# A nanobody against (R)-specific enoyl-CoA hydratase

A methionine offers its flexible, sulfur-bearing side chain from a β-strand of the (R)-specific enoyl-CoA hydratase of Eubacteriales. Around it lies a site built mostly of strands and rich in glutamates, against which a nanobody was varied one mutation at a time. All structures and binding changes described here came from a computational model that scored predicted interfaces, and none was measured.

Target sequence: MKKIEIGESASVEVVATEELVKSIAEVSGDNNPVHLDKEFAEKTIFKKQIAHGLLCVNGISKILGTMLPGVGTILLSQSFKYKAPVYIGDTVTIMVSVKEIKSEKNIYILETICSNQNEQIVMEGESVVKWESIER

Starting nanobody: QVQLVESGGGLVQAGGTLKLSCAASGSISSFDIMAWYRQAPGKQRELVASITSGSTTDYADSVKGRFTISKDNAENTLYLRMNSLKPEDTAVYYCKASRRSGDRLLSYWGQGTQVTVSS

In silico complex, binder last:
Amino acid sequence: MKKIEIGESASVEVVATEELVKSIAEVSGDNNPVHLDKEFAEKTIFKKQIAHGLLCVNGISKILGTMLPGVGTILLSQSFKYKAPVYIGDTVTIMVSVKEIKSEKNIYILETICSNQNEQIVMEGESVVKWESIER
Amino acid sequence: QVQLVESGGGLVQAGGTLKLSCAASGSISSFDIMAWYRQAPGKQRELVASITSGSTTDYADSVKGRFTISKDNAENTLYLRMNSLKPEDTAVYYCKASRRSGDRLLSYWGQGTQVTVSS
Repeated sequence: MKKIEIGESASVEVVATEELVKSIAEVSGDNNPVHLDKEFAEKTIFKKQIAHGLLCVNGISKILGTMLPGVGTILLSQSFKYKAPVYIGDTVTIMVSVKEIKSEKNIYILETICSNQNEQIVMEGESVVKWESIER
Repeated sequence: QVQLVESGGGLVQAGGTLKLSCAASGSISSFDIMAWYRQAPGKQRELVASITSGSTTDYADSVKGRFTISKDNAENTLYLRMNSLKPEDTAVYYCKASRRSGDRLLSYWGQGTQVTVSS
């Protein structure tokens, strides 16, 4: 039986390739040229193409659904604070940690962060989920 | 200053087993994530396996079922047990440890240990 405790964490790594960003644009419909057009992006405050914020959120979703808590997770709410852009070519580490447990309701409050290859946190936030161990 | 020192690399025949160690100069329980990376000649460094402070693990698809990451907090050591080794596993293997400090996720790297798998 899986039991989840405060301080437990899970992590994945994602590289923000042009191919991944194009795929996110296709799936989401977010075709903002800041993500897809180098010449346009150079004229923005970012000065380079940036990945969608969804890149980090997608990694958080993978963790929640497949790792911590994993299968059986029901996502109730999320919040995100974007602290820096993710540029094409960045390597992003995505980490989810159990911050608080409301055990009488099977509710878990998870801290979420994403960092780049330069040790900079680019996003932080919180996910609130309901989870019960699924046995067969 | 955290120091990580890898050991246990070497030359091994295909199908063989090796166990890598990464000794830390301080307590490994203070890290949020520890991981093994590898870099083959002419290739980019890639994540092989990771383990969190809560012992949740993740593996690259190419090593699943063959490699096992583990840690021993009392010995301040991270391990990688590699079974069923293949020539494509040949690389320098690096230990990495990371912890959150304010607005950063600080990372520390070892110097690497060579693993060579002959056919």

Numbering is sequential along each chain and follows no antibody scheme. In the starting model, the nanobody's CDR1 rested on that methionine, M95, while CDR2 lay along target S9 and A10. CDR3 reached target E119 and its surroundings, and framework residues Y37 and L47 met target E13. Each variant was made from the working design, the best so far, and compared with it.

## 1. S to Y at position 107

The nanobody's S107, in CDR3, hydrogen-bonded through its backbone to target E119. With tyrosine there, the variant came out far behind in the prediction, and no reliable pose emerged. Tyrosine has the same backbone groups, so the original contact does not explain the loss.

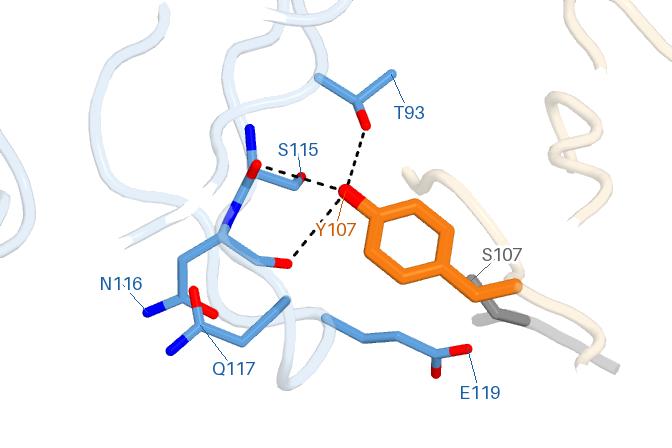
S to Y at position 107 near target T93, S115 and E119, with the old side chain in gray, the new one in orange and target residues in blue. Each close-up shows one of several predicted models, with close polar atoms joined by dashes; the text follows the consensus of the predictions, so the two can differ.

## 2. S to R at position 107

Arginine next replaced the serine whose backbone bonded to target E119. This mutation was predicted to destabilize the complex severely, leaving the binding geometry uncertain. A positive charge near a glutamate can look attractive, but a salt bridge also needs suitable distance and orientation.

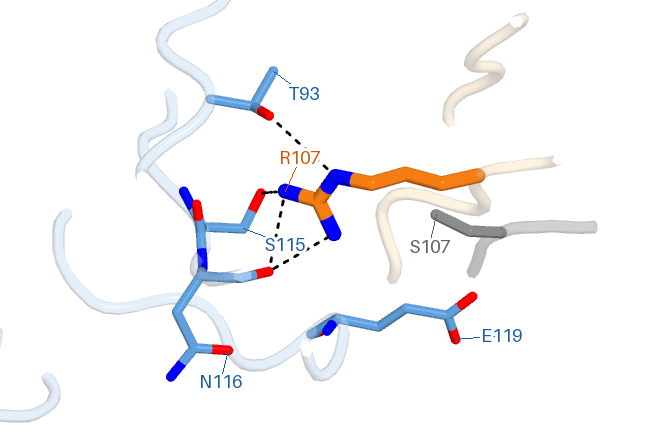
S to R at position 107, with target T93, S115, N116 and E119.

## 3. L to A at position 106

L106 in CDR3 only grazed target E119. The alanine variant was far inferior by the score and could not be placed with confidence. So slight a contact hardly accounts for this; the leucine may have supported the loop by packing within the nanobody.

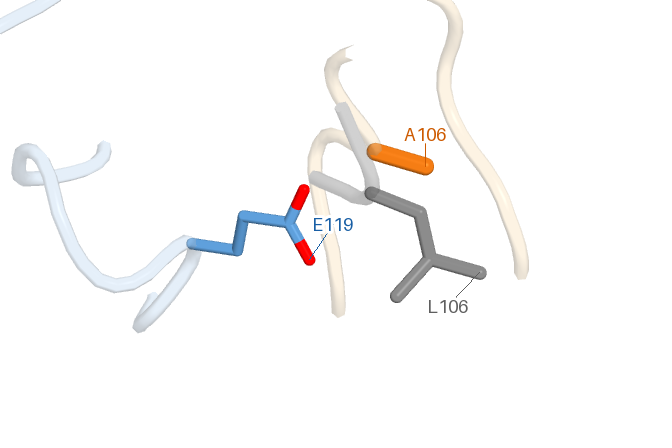
L to A at position 106, beside target E119.

## 4. S to A at position 107

Alanine removed only the hydroxyl of S107, the backbone partner of target E119. The prediction put this variant far behind, without a dependable pose. Since small, aromatic and charged replacements all fared badly, bulk alone was an unlikely cause. The serine hydroxyl may have helped hold CDR3 in shape.

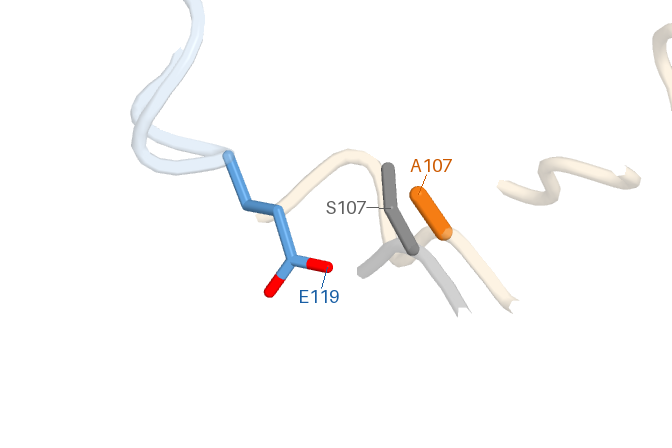
S to A at position 107, beside target E119.

## 5. I to Y at position 33

I33 in CDR1 packed against target S11 and M95. Exchanging it for tyrosine was predicted to destabilize the complex greatly, and no trustworthy arrangement was found. A compact aliphatic group probably suited this space better than a long, rigid ring with a polar tip.

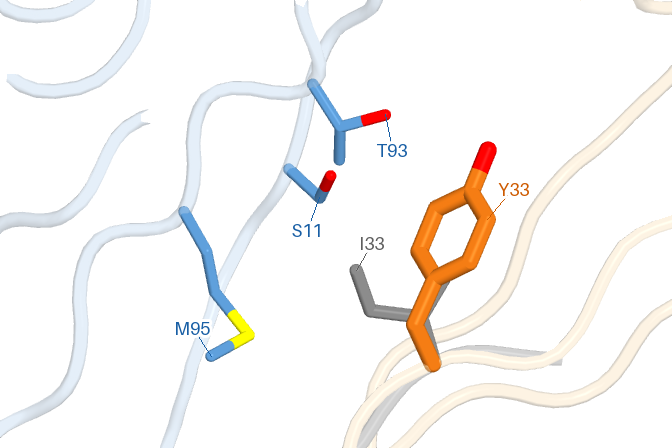
I to Y at position 33, laid onto the earlier design's pose, with target S11, T93 and M95.

## 6. L to F at position 105

L105 in CDR3 lay against target T93 and S115 and shared a backbone-to-backbone hydrogen bond with E119. Phenylalanine came out ahead in the prediction, and this variant became the working design.

The ring kept the S115 contact and the backbone bond, and packed on M95 in place of T93. Aromatic rings associate well with methionine's polarizable side chain, a plausible source of the gain. That apparently outweighed two costs: nanobody D103 lost its backbone bond to target I121, and nanobody R100 came close to the similarly charged target K83.

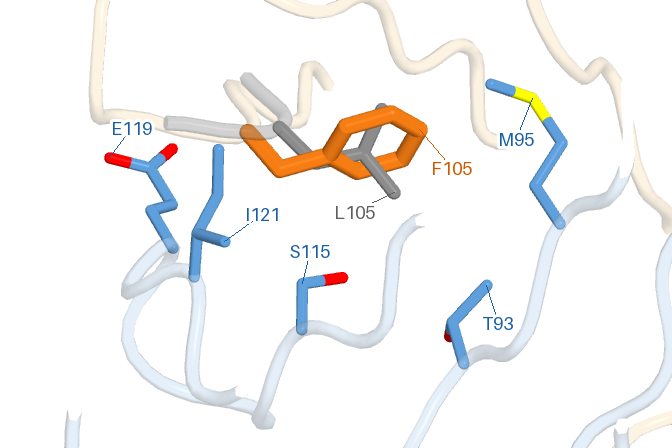
L to F at position 105, with target T93, M95, S115, E119 and I121.

## 7. T to L at position 56

T56 in CDR2 hydrogen-bonded to the backbone of target S9 and packed against A10. By the score, leucine was much inferior, and its variant had no convincing pose. Leucine lacks the hydroxyl and also branches one carbon farther from the backbone, so its shape may have fitted poorly against the target strand.

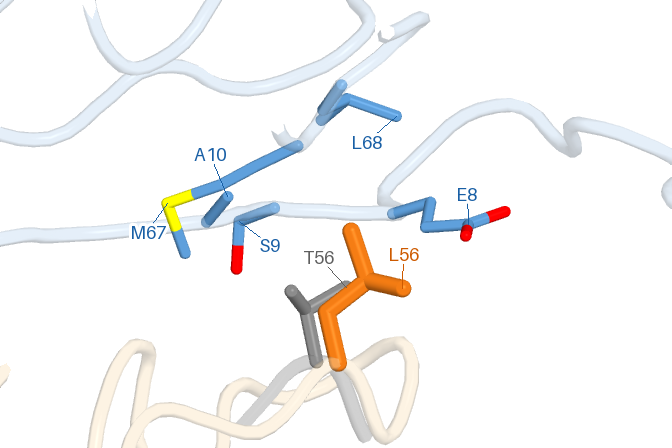
T to L at position 56, with target E8, S9, A10, M67 and L68.

## 8. S to P at position 50

S50 in CDR2 made only marginal contact with target S11. A large destabilization was predicted for proline, and the model settled on no firm placement. Proline restricts the backbone and has no amide hydrogen, so it may have distorted the nanobody strand leading into the loop.

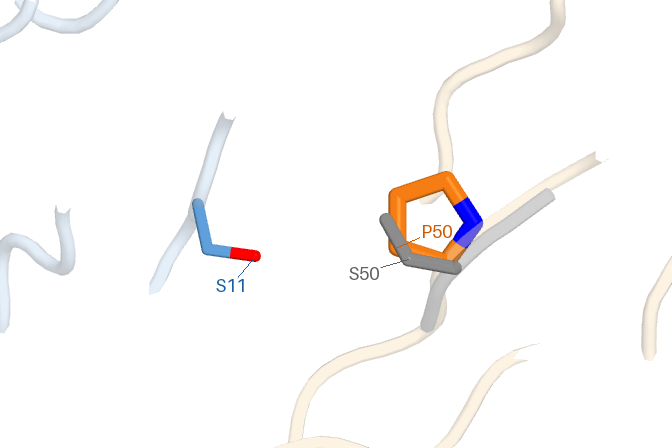
S to P at position 50, beside target S11.

## 9. T to V at position 52

T52 in CDR2 hydrogen-bonded to both the backbone and the side chain of target S9, and packed on S9 and A10. The valine variant fell far behind in the prediction, its pose unresolved. Valine nearly copies threonine's shape but has a methyl in place of the hydroxyl, which points to hydrogen bonding as the likely need here.

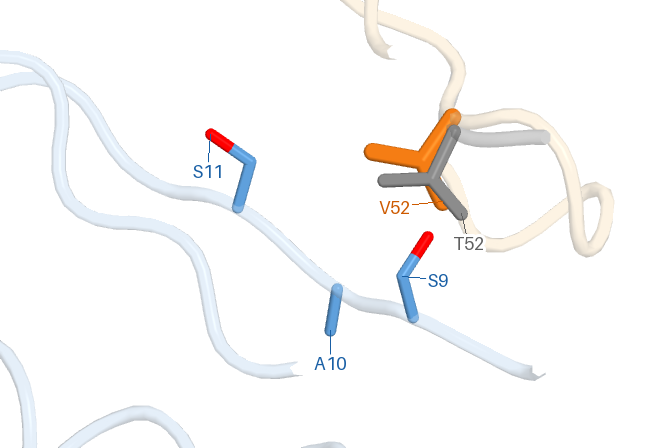
T to V at position 52, with target S9, A10 and S11.

## 10. T to A at position 56

Alanine shortened T56, which bonded to the target S9 backbone and touched A10. The result was far inferior by the score, with no credible docking. A lone methyl presumably gave up the hydrogen bond while offering too little packing in return.

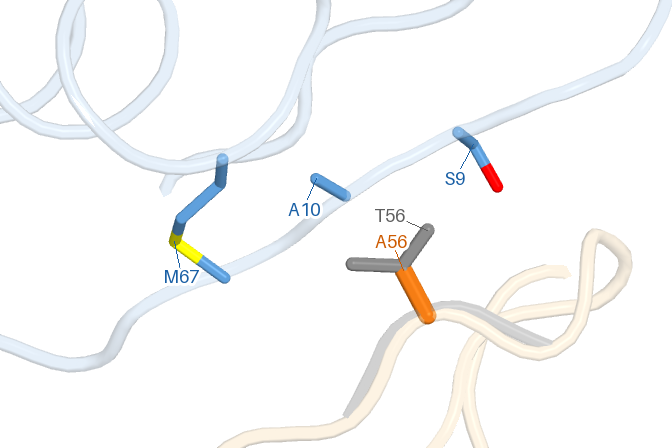
T to A at position 56, laid onto the earlier design's pose, with target S9, A10 and M67.

## 11. F to R at position 105

F105 packed on target M95 and S115, with its backbone bonded to that of E119. Arginine was predicted to destabilize the complex sharply and gave no reliable structure. Both leucine and phenylalanine had been accommodated, suggesting that this spot favored a nonpolar group over a charge that is costly to bury.

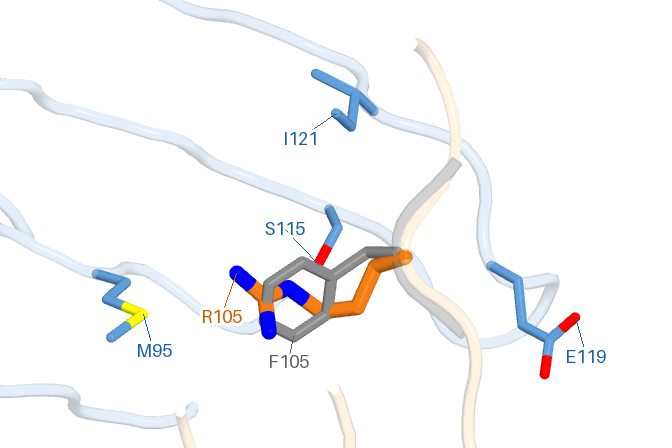
F to R at position 105, with target M95, S115, E119 and I121.

## 12. T to I at position 56

Isoleucine took the place of T56, with its bond to the target S9 backbone and its contact with A10. This variant was superior by the score and was carried forward, retaining F105.

I56 packed against target E8, S9, A10 and L68. Its hydrogen bond was gone, and nanobody T52 lost its bond to the S9 side chain while keeping the one to the backbone. Like threonine, and unlike leucine or alanine, isoleucine branches at the β-carbon. That shape probably preserved the fit along the strand while adding nonpolar contact with L68.

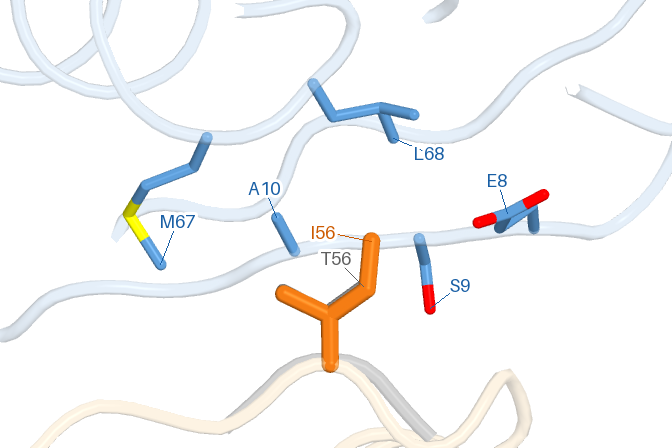
T to I at position 56, with target E8, S9, A10, M67 and L68.

## 13. G to S at position 54

G54 in CDR2 scarcely reached target S9. Serine was predicted to stabilize the complex, and it joined F105 and I56 in the working design.

S54 packed on target E8 and hydrogen-bonded to the S9 backbone. A small polar residue suits the exposed backbone of a strand, and the new bond probably drove the improvement. Meanwhile, nanobody I56 lost contact with E8, and nanobody R104 lost a hydrogen bond to the target E119 backbone.

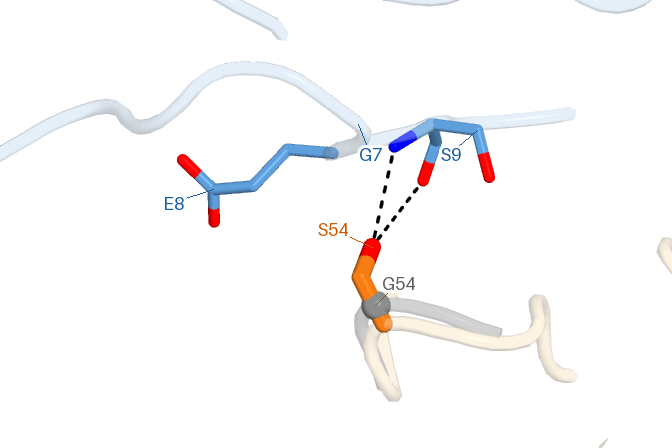
G to S at position 54, with target G7, E8 and S9.

## 14. R to S at position 104

R104 in CDR3 had begun in a salt bridge with target E119, but by now only brushed N118, E119 and I121. With serine, the prediction placed the variant far behind and offered no secure pose. Those faint contacts do not explain the drop, although the arginine's charge may have complemented the acidic surface from a distance.

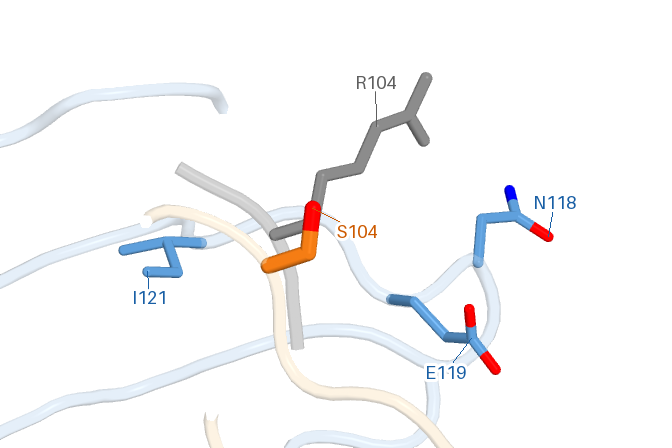
R to S at position 104, with target N118, E119 and I121.

## 15. L to V at position 106

Valine replaced L106, which still made only glancing contact with target E119. The two designs were about level by the score, and the working design kept leucine. V106 packed on E119, and nanobody R104 gained a hydrogen bond to the backbone of target N118, without a net benefit. Taken with the alanine result, this suggested that some aliphatic bulk mattered more than its exact shape.

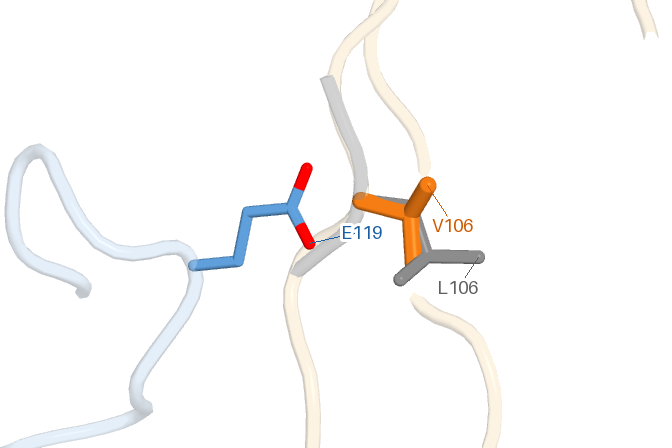
L to V at position 106, beside target E119.

## 16. D to F at position 32

D32 in CDR1 rested against target M95. Phenylalanine there proved far inferior by the score, and the pose became uncertain. Pairing a ring with methionine was therefore no general recipe. With nanobody I33 and F105 already on M95, there may have been little room, or the aspartate may have helped shape CDR1.

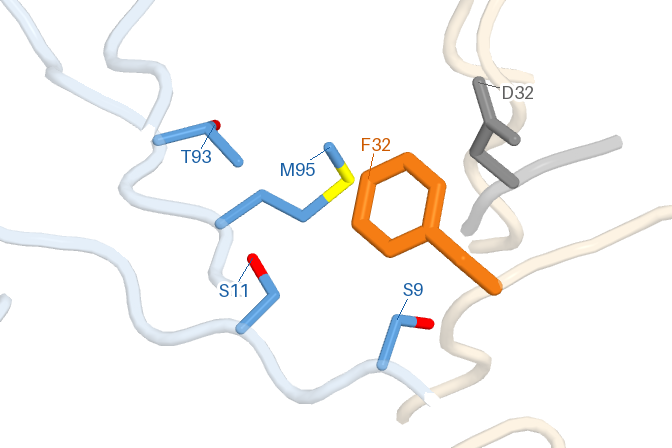
D to F at position 32, with target S9, S11, T93 and M95.

## 17. S to Y at position 54

S54 touched target E8 and bonded to the S9 backbone. Tyrosine came out far behind in the prediction, so serine stayed.

Y54 packed on target E5, G7 and E8 and hydrogen-bonded to the backbone of I6. Nanobody I56 regained E8 and R104 regained its bond to the E119 backbone, but T52 lost contact with target S11. Position 54 no longer bonded to S9, and the wider contacts apparently did not make up for that loss and the added bulk.

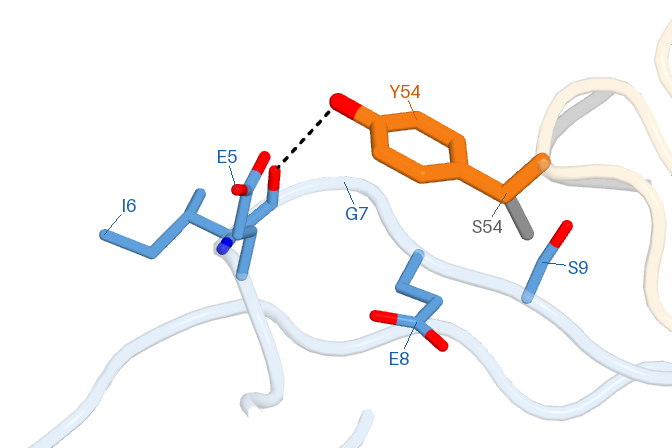
S to Y at position 54, with target E5, I6, G7, E8 and S9.

## What the target favors

The best design carried three mutations: L to F at position 105, T to I at position 56 and G to S at position 54. It came out far ahead of the start in the prediction, with a confidently modelled interface.

Final nanobody: QVQLVESGGGLVQAGGTLKLSCAASGSISSFDIMAWYRQAPGKQRELVASITSSSITDYADSVKGRFTISKDNAENTLYLRMNSLKPEDTAVYYCKASRRSGDRFLSYWGQGTQVTVSS

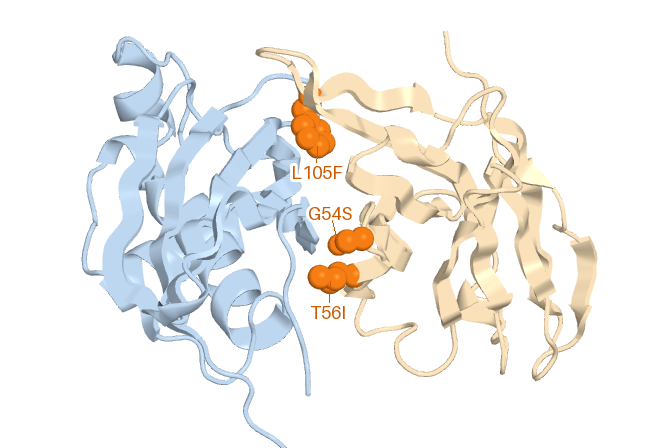
The whole final complex, with the target in pale blue, the nanobody in pale orange and the side chains that differ from the start as orange spheres.

Along the target strand from E8 to S11, the predictions favored small hydroxyl-bearing residues at nanobody positions 52 and 54, both bonded to the S9 backbone. Position 56 did best with a β-branched nonpolar side chain reaching target L68. Around target M95, they favored an aromatic ring at 105, with isoleucine kept at 33 and aspartate at 32.

Near target E119, the preferred CDR3 bonded through its backbone at 105 and 107, keeping serine at 107, arginine at 104 and leucine or valine at 106. Nanobody R100 and D103 formed modelled salt bridges with target E124 and K83, respectively, while Y37 and L47 met target E13 and D58 met target M67. These five positions were never varied, so their preferences remained unknown.

The predictions disfavored rings at 32, 33, 54 and 107, arginine at 105 and 107, proline at 50, leucine or alanine at 56, and loss of the hydroxyl at 52 or 107. They also disfavored trimming 104 to serine or 106 to alanine, even though those residues made little contact with the target.